# Side-chain replacements in a minibinder for a cyclic nucleotide-binding domain protein

The target, a cyclic nucleotide-binding domain-containing protein from Alphaproteobacteria: MAHDIVIERKVVAAGEYVFKQGSMGRTAYIVQTGSVDILRRDEEGEDRLLANVGPGSIFGEMALIDESPRMASARAGAGEGATVIVVTEQMFLHKLETCDPFIRKLMHIMAETIRDMSKKQQKGTP

The starting design, a 63-residue minibinder: MSEEKKEKRKELIEYAKKLFKEFQKIVKKIKEEGGIPSKKQMKELKEIYHQAMKVFIQLMLLQ

Predicted complex (target, then binder):
């Protein structure tokens, strides 16, 4: 069983937010029980439901890779709410160092390329 | 690891390869056009990188 390390869980009552669009956070989550609504503010400022994700689904994963603010809100679904597994940056970094060498290499190449291309687009070095 | 997990892992790796091919295609086009990416091209590269991150997380969870 690949998940024998200490697992932190978070119980989120129906309608409560795991995180809100625009906030900062360095964790991803996996739905263990219940469901989670993914919401994004439209151009008129109204939250629009993008998805309802159930057990086994991952959300909030951009926070582990990109230091930008949350791109959407995550809210426990109606009824029973949700229990989520917390995926920390520490767990992510550990797994990256021990992951398939091919995937690790691809991730590094893509990240480096994006950094280089971003510098060229900005016409100058900060 | 079960046979079901081994098959899912293979599918994820193949998808990662597909993502990388599309990434490199965009990079090649940027280089052919003078090496400075457009705003749209940068968005495309970042979107592919985001999808690759999701694949990595899924592979992490299969263990």
């Amino acid at each position: 069983m690949a998940h024998d390390i200490v697992i932190e869980r978070k119980v989120v009552a129906a309608g409560e937010y795991v995180f809100k669009q625009g906030s900062m956070g360095r964790t991803a989550y996996i739905v263990q029980t219940g469901s989670v609504d993914i919401l994004r503010r439209d151009e008129e400022g109204e939250d629009r439901l993008l998805a309802n994700v159930g057990p086994g689904s991952i959300f909030g994963e951009m926070a582990l890779i990109d230091e930008s603010p949350r791109m959407a809100s995550a809210r426990a679904g109606a009824g029973e709410g949700a229990t989520v597994i917390v995926v920390t940056e520490q767990m992510f970094l550990h797994k990256l160092e021990t992951c398939d060498p091919f995937i690790r290499k691809l991730m590094h190449i893509m990240a480096e390329t994006i950094r280089d291309m971003s510098k060229k687009q900005q016409k100058g070095t900060p | 690891m079960s046979e079901e997990k081994k098959e899912k892992r293979k599918e994820l790796i193949e998808y990662a390869k597909k993502l990388f091919k599309e990434f490199q295609k965009i990079v090649k086009k940027i280089k052919e056009e003078g090496g400075i990416p457009s705003k749209k091209q940068m968005k495309e590269l970042k979107e592919i990188y985001h999808q690759a991150m999701k694949v990595f997380i899924q592979l992490m969870l299969l263990q």

The target's site was largely hydrophobic. It combined helical residues, among them M62, L64, I65, F92 and a stretch from F102 to Q121, with the strand residues A28, I30 and I58. Its charged residues included E61, K95 and D100. The binder met it with two helices and their connecting loop, forming salt bridges from binder R9 to target D100 and from binder K54 to target E61.

All structures and binding effects described here were computed, and none was measured. Each step made replacements in the binder and was compared with the best design so far.

## 1. M42V and Q63I

Together, M42V and Q63I were predicted to leave binding about the same. In the second helix, the shorter valine kept methionine's contact with target M117 but exchanged S118 for Q121. Neither side chain at the binder's last position engaged the target steadily. The starting design was retained.

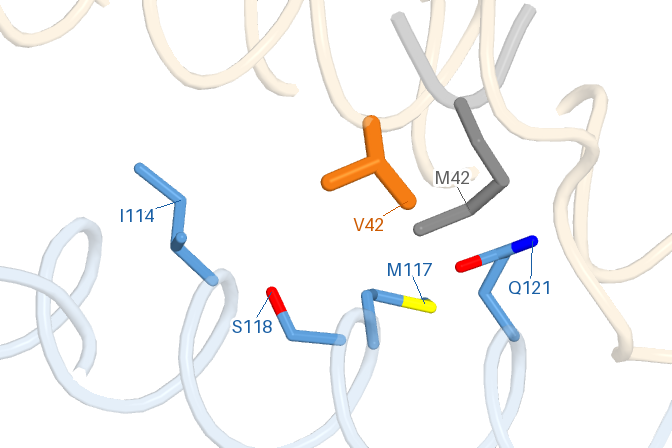
M42V near target I114, M117, S118 and Q121, with the old side chain gray, the new one orange and target residues blue. These views use one predicted model apiece and draw its polar contacts as dashes; the text goes by what most predictions agree on, which may be fewer bonds.

## 2. M60F

M60F made little difference to predicted binding and was set aside. Near the end of the second helix, both methionine and phenylalanine lay against target K95, so the ring found no new partner.

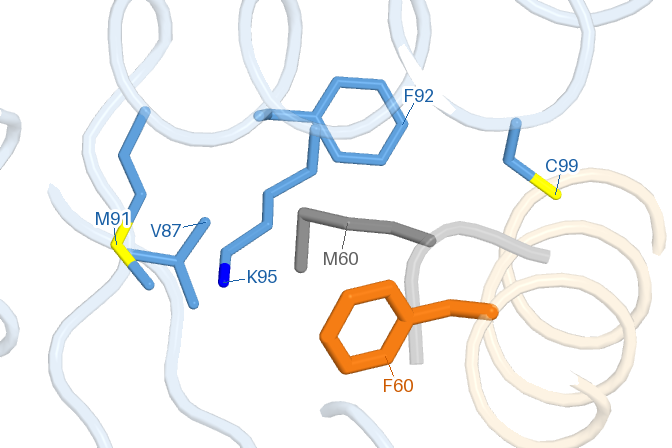
M60F with target V87, M91, F92, K95 and C99.

## 3. K39E

With K39E, predicted binding was essentially unchanged, and lysine stayed. Either residue, early in the second helix, only grazed target Q121, which probably explains why reversing the charge mattered so little.

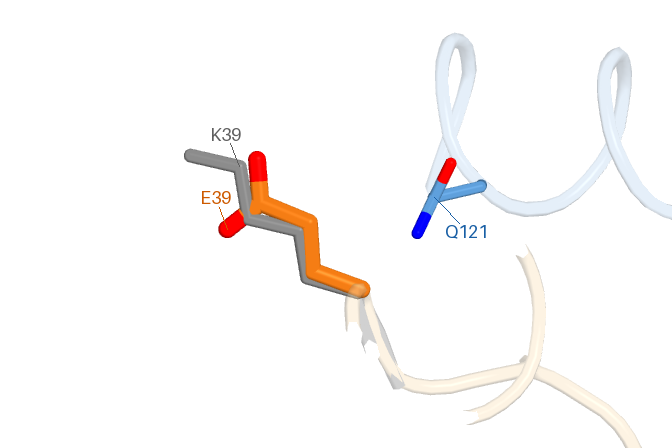
K39E beside target Q121, with the old binder superimposed on the new pose.

## 4. Y49F and M53F

The pair Y49F and M53F was predicted to strengthen binding, and the result became the best design so far. These positions lie a turn apart in the second helix. F49 kept tyrosine's contacts with target I65, M107, M110, A111 and I114, and added E61 and M62. F53 retained target F92 and M107, lost I65, and reached I58, E61 and L64. Nonpolar rings plausibly suited this hydrophobic region, although this step alone could not apportion the gain.

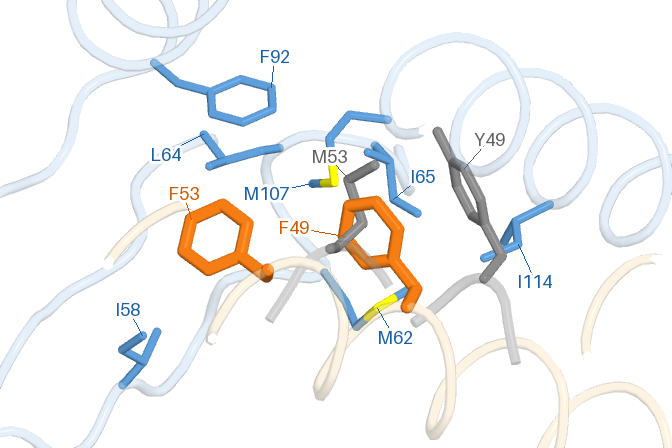
Y49F and M53F among target I58, M62, L64, I65, F92, M107 and I114.

## 5. F23H

F23H was predicted to strengthen binding further and was carried forward. In the first helix, histidine kept phenylalanine's contacts with target M110 and T113 but lost I114. Elsewhere, binder I48 gained target M110, while binder K46 lost a salt bridge to target D66. A smaller, more polar ring may sit well beside threonine, but the contacts did not clearly explain the improvement.

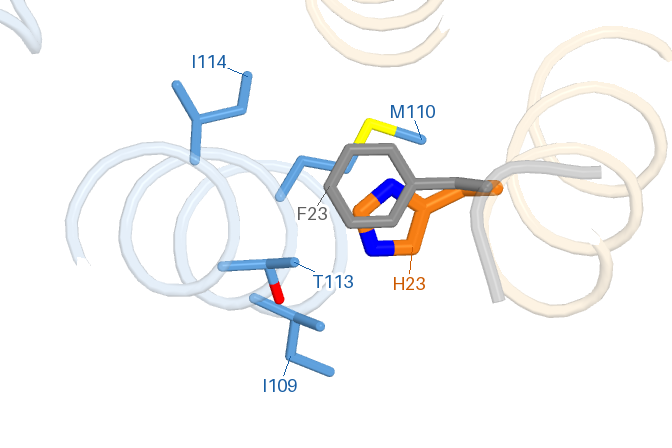
F23H with target I109, M110, T113 and I114.

## 6. I13G and F56P

Combining I13G with F56P was predicted to weaken binding greatly, so both were discarded. In the first helix, glycine all but lost isoleucine's contact with target I103. In the second, F56 had nestled among target F92, K95, L96, C99 and I103, whereas proline reached only I103 and M107. Both replacements removed hydrophobic bulk and introduced residues that tend to destabilize helices, so either could have contributed.

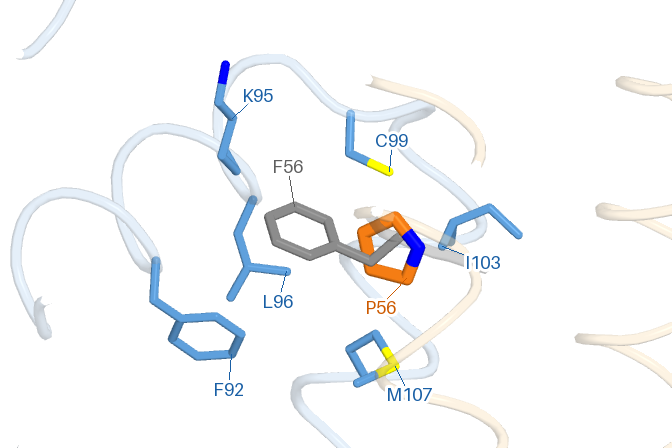
F56P with target F92, K95, L96, C99, I103 and M107.

## 7. E3P

Predicted binding hardly moved with E3P, which was not kept. Neither residue made lasting contact with the target, and proline is generally easier to accommodate at the start of a helix than within it.

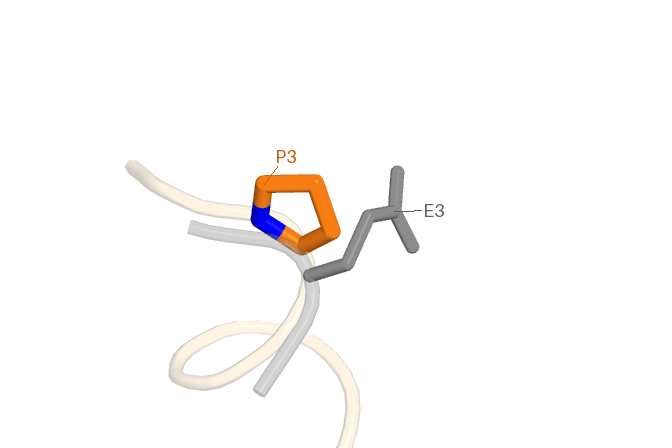
E3P, with no target residue near enough to be drawn.

## 8. F49Y

Restoring tyrosine through F49Y was predicted to weaken binding, and F49 remained. Both rings touched target M62, I65, M107, M110, A111 and I114. The likely cost was placing a hydroxyl in these nonpolar surroundings, where it would shed water with little compensation. This reversal suggested that Y49F had contributed to the gain in step 4.

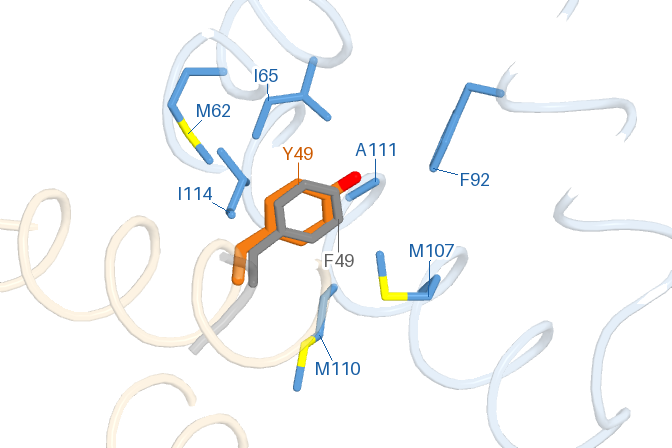
F49Y among target M62, I65, F92, M107, M110, A111 and I114.

## 9. F53L

F53L was predicted to weaken binding sharply and was rejected. Leucine held on to target E61, F92 and M107 but no longer reached I58 or L64. Binder I48 also lost target M110, and binder K54 lost target I58. Although hydrophobic, leucine seemed too small to fill the space the ring had occupied.

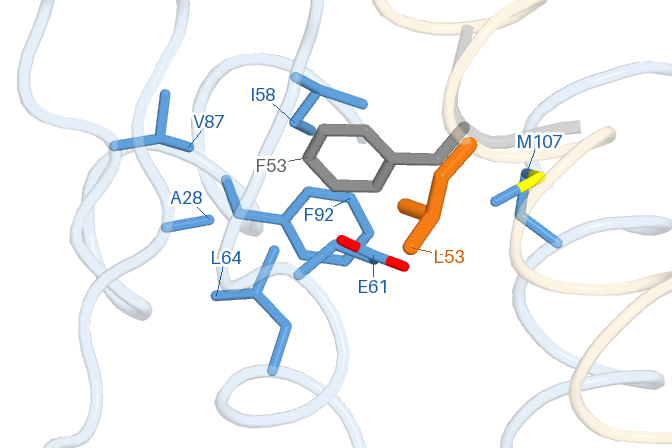
F53L with target A28, I58, E61, L64, V87, F92 and M107.

## 10. F56W

A large loss of binding was predicted for F56W, so phenylalanine stayed. Tryptophan touched the same target residues, F92, K95, L96, C99 and I103, leaving the loss unexplained by contacts alone. Its larger ring system may have fitted the pocket poorly.

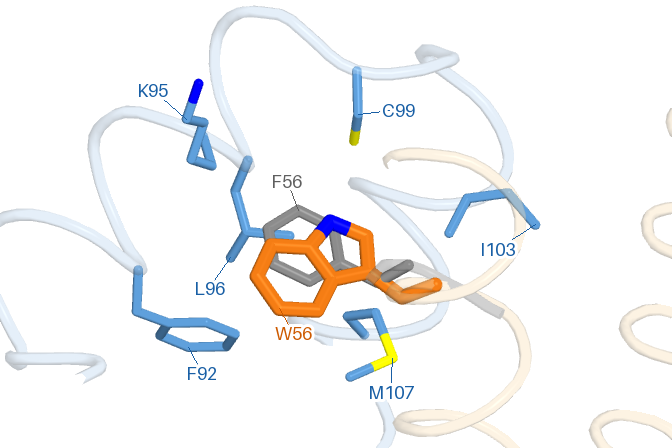
F56W with target F92, K95, L96, C99, I103 and M107.

## 11. I48L and F56W

I48L together with F56W was also predicted to weaken binding greatly, and neither was adopted. In the second helix, leucine only brushed target M110, against which isoleucine had rested, while W56 again kept phenylalanine's partners. Since F56W alone had caused a large predicted loss, the effect of I48L remained uncertain.

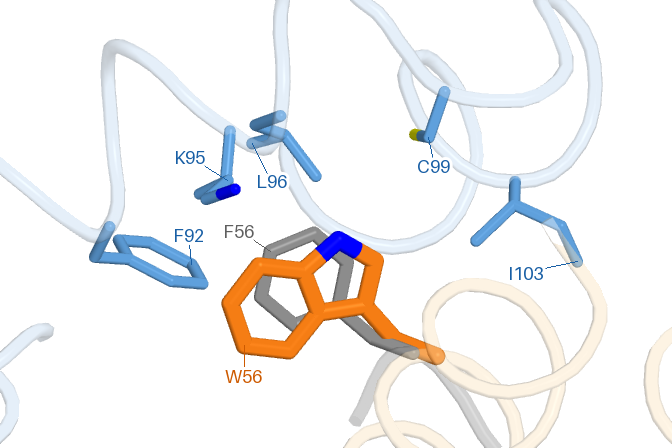
F56W among target F92, K95, L96, C99 and I103.

## 12. F53Y

F53Y was predicted to weaken binding severely and was dropped. Tyrosine preserved contacts with target I58, E61, F92 and M107 but lost L64. Binder I48 lost target M110, and the return of the salt bridge from binder K46 to target D66 did not compensate. Taken with F53L, this suggested a pocket that needed phenylalanine's size but accommodated a hydroxyl poorly.

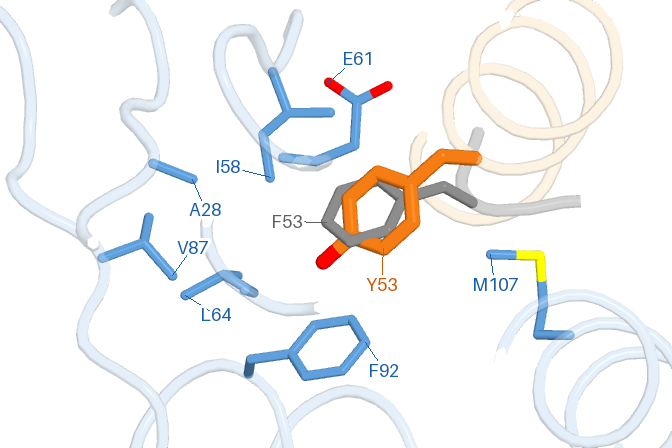
F53Y with target A28, I58, E61, L64, V87, F92 and M107.

## 13. F20E

F20E was predicted to strengthen binding and joined the best design so far. In the first helix, phenylalanine had touched target L106, I109 and M110. Glutamate kept L106 and reached F102, which binder A16 now also touched. No salt bridge appeared, and the contacts offered no clear reason for a charged residue to do better here. Removing the bulky ring may have let the helix settle differently.

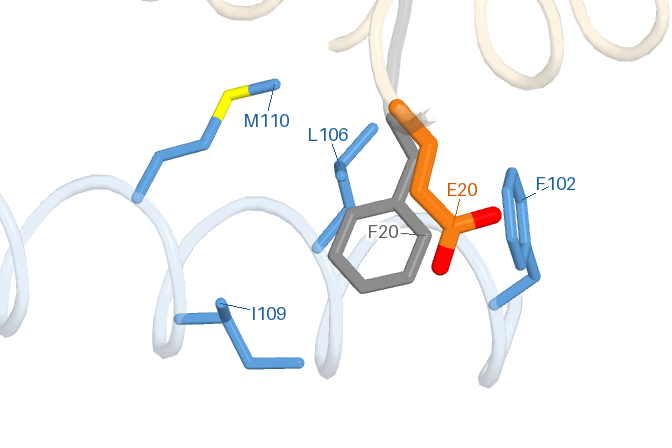
F20E with target F102, L106, I109 and M110.

## 14. M60L

M60L left predicted binding about level, and methionine was retained. Leucine lay against target K95, as methionine and phenylalanine had, suggesting that this contact was indifferent to the shape of the hydrophobic side chain.

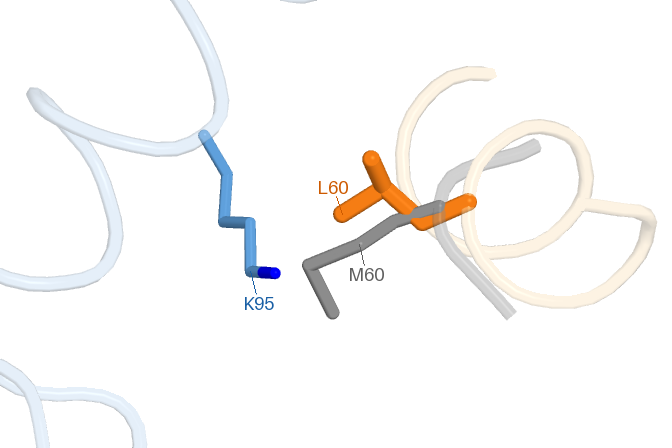
M60L beside target K95.

## 15. K54V

No appreciable change in binding was predicted for K54V, which was not carried forward. By this stage, lysine at this second-helix position rested against target I58, without its initial salt bridge. Valine kept that contact, so the charge appeared dispensable.

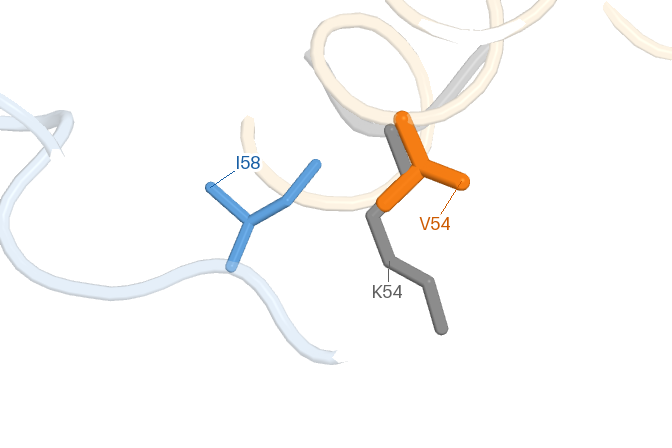
K54V beside target I58.

## 16. A52L

A52L was predicted to leave binding much as it was, and alanine stayed. From the second helix, leucine added target L106 and M107 to alanine's contact with M110. Binder F56 gained target M107, while binder A16 lost target F102. Touching more hydrophobic residues thus brought no clear benefit.

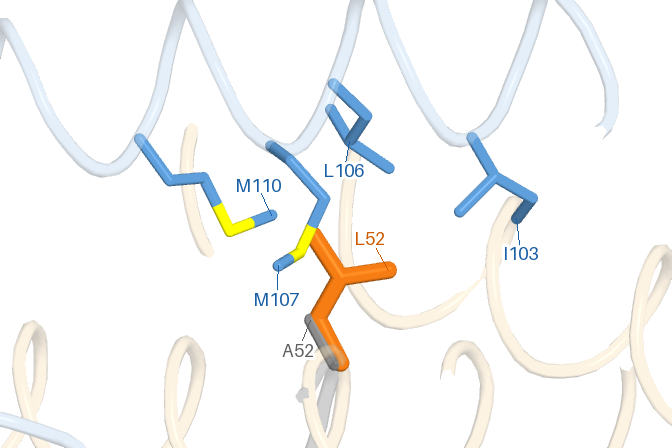
A52L with target I103, L106, M107 and M110.

## The final design and what the target favors

The best design overall, reached in step 13: MSEEKKEKRKELIEYAKKLEKEHQKIVKKIKEEGGIPSKKQMKELKEIFHQAFKVFIQLMLLQ

It carried F20E, F23H, Y49F and M53F. It was predicted to bind much more strongly than the starting design, and its interface was modelled with confidence.

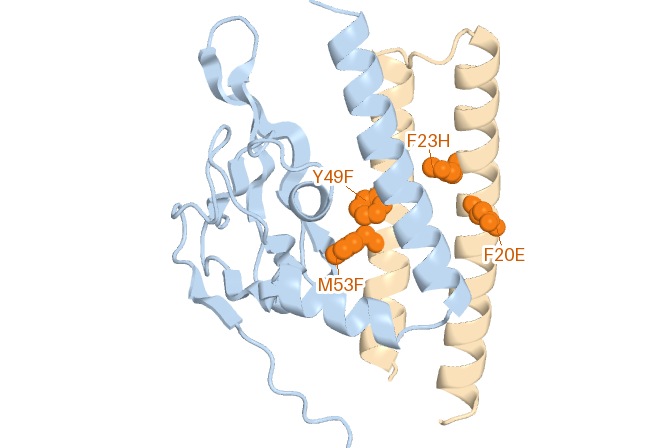
The final complex, with the target pale blue, the binder pale orange and the side chains that differ from the start as orange spheres.

The predictions favored an interface carried by three phenylalanines on the binder's second helix: F49 against target M62, I65, M107, M110 and I114; F53 against target A28, I58, L64 and F92; and F56 against target F92, K95, L96, C99 and I103. On the first helix, they preferred glutamate at 20 and histidine at 23 to phenylalanine, for less certain reasons. Binder R9 paired with target D100 and the loop backbone hydrogen-bonded to target Q121, though neither interaction was probed directly.

The replacements tried at binder positions 3, 39, 42, 52, 54, 60 and 63 had little predicted effect. The predictions argued against tyrosine at 49 or 53, leucine at 53, tryptophan at 56, and glycine at 13 combined with proline at 56. At the core of this site, they favored nonpolar rings of phenylalanine's size.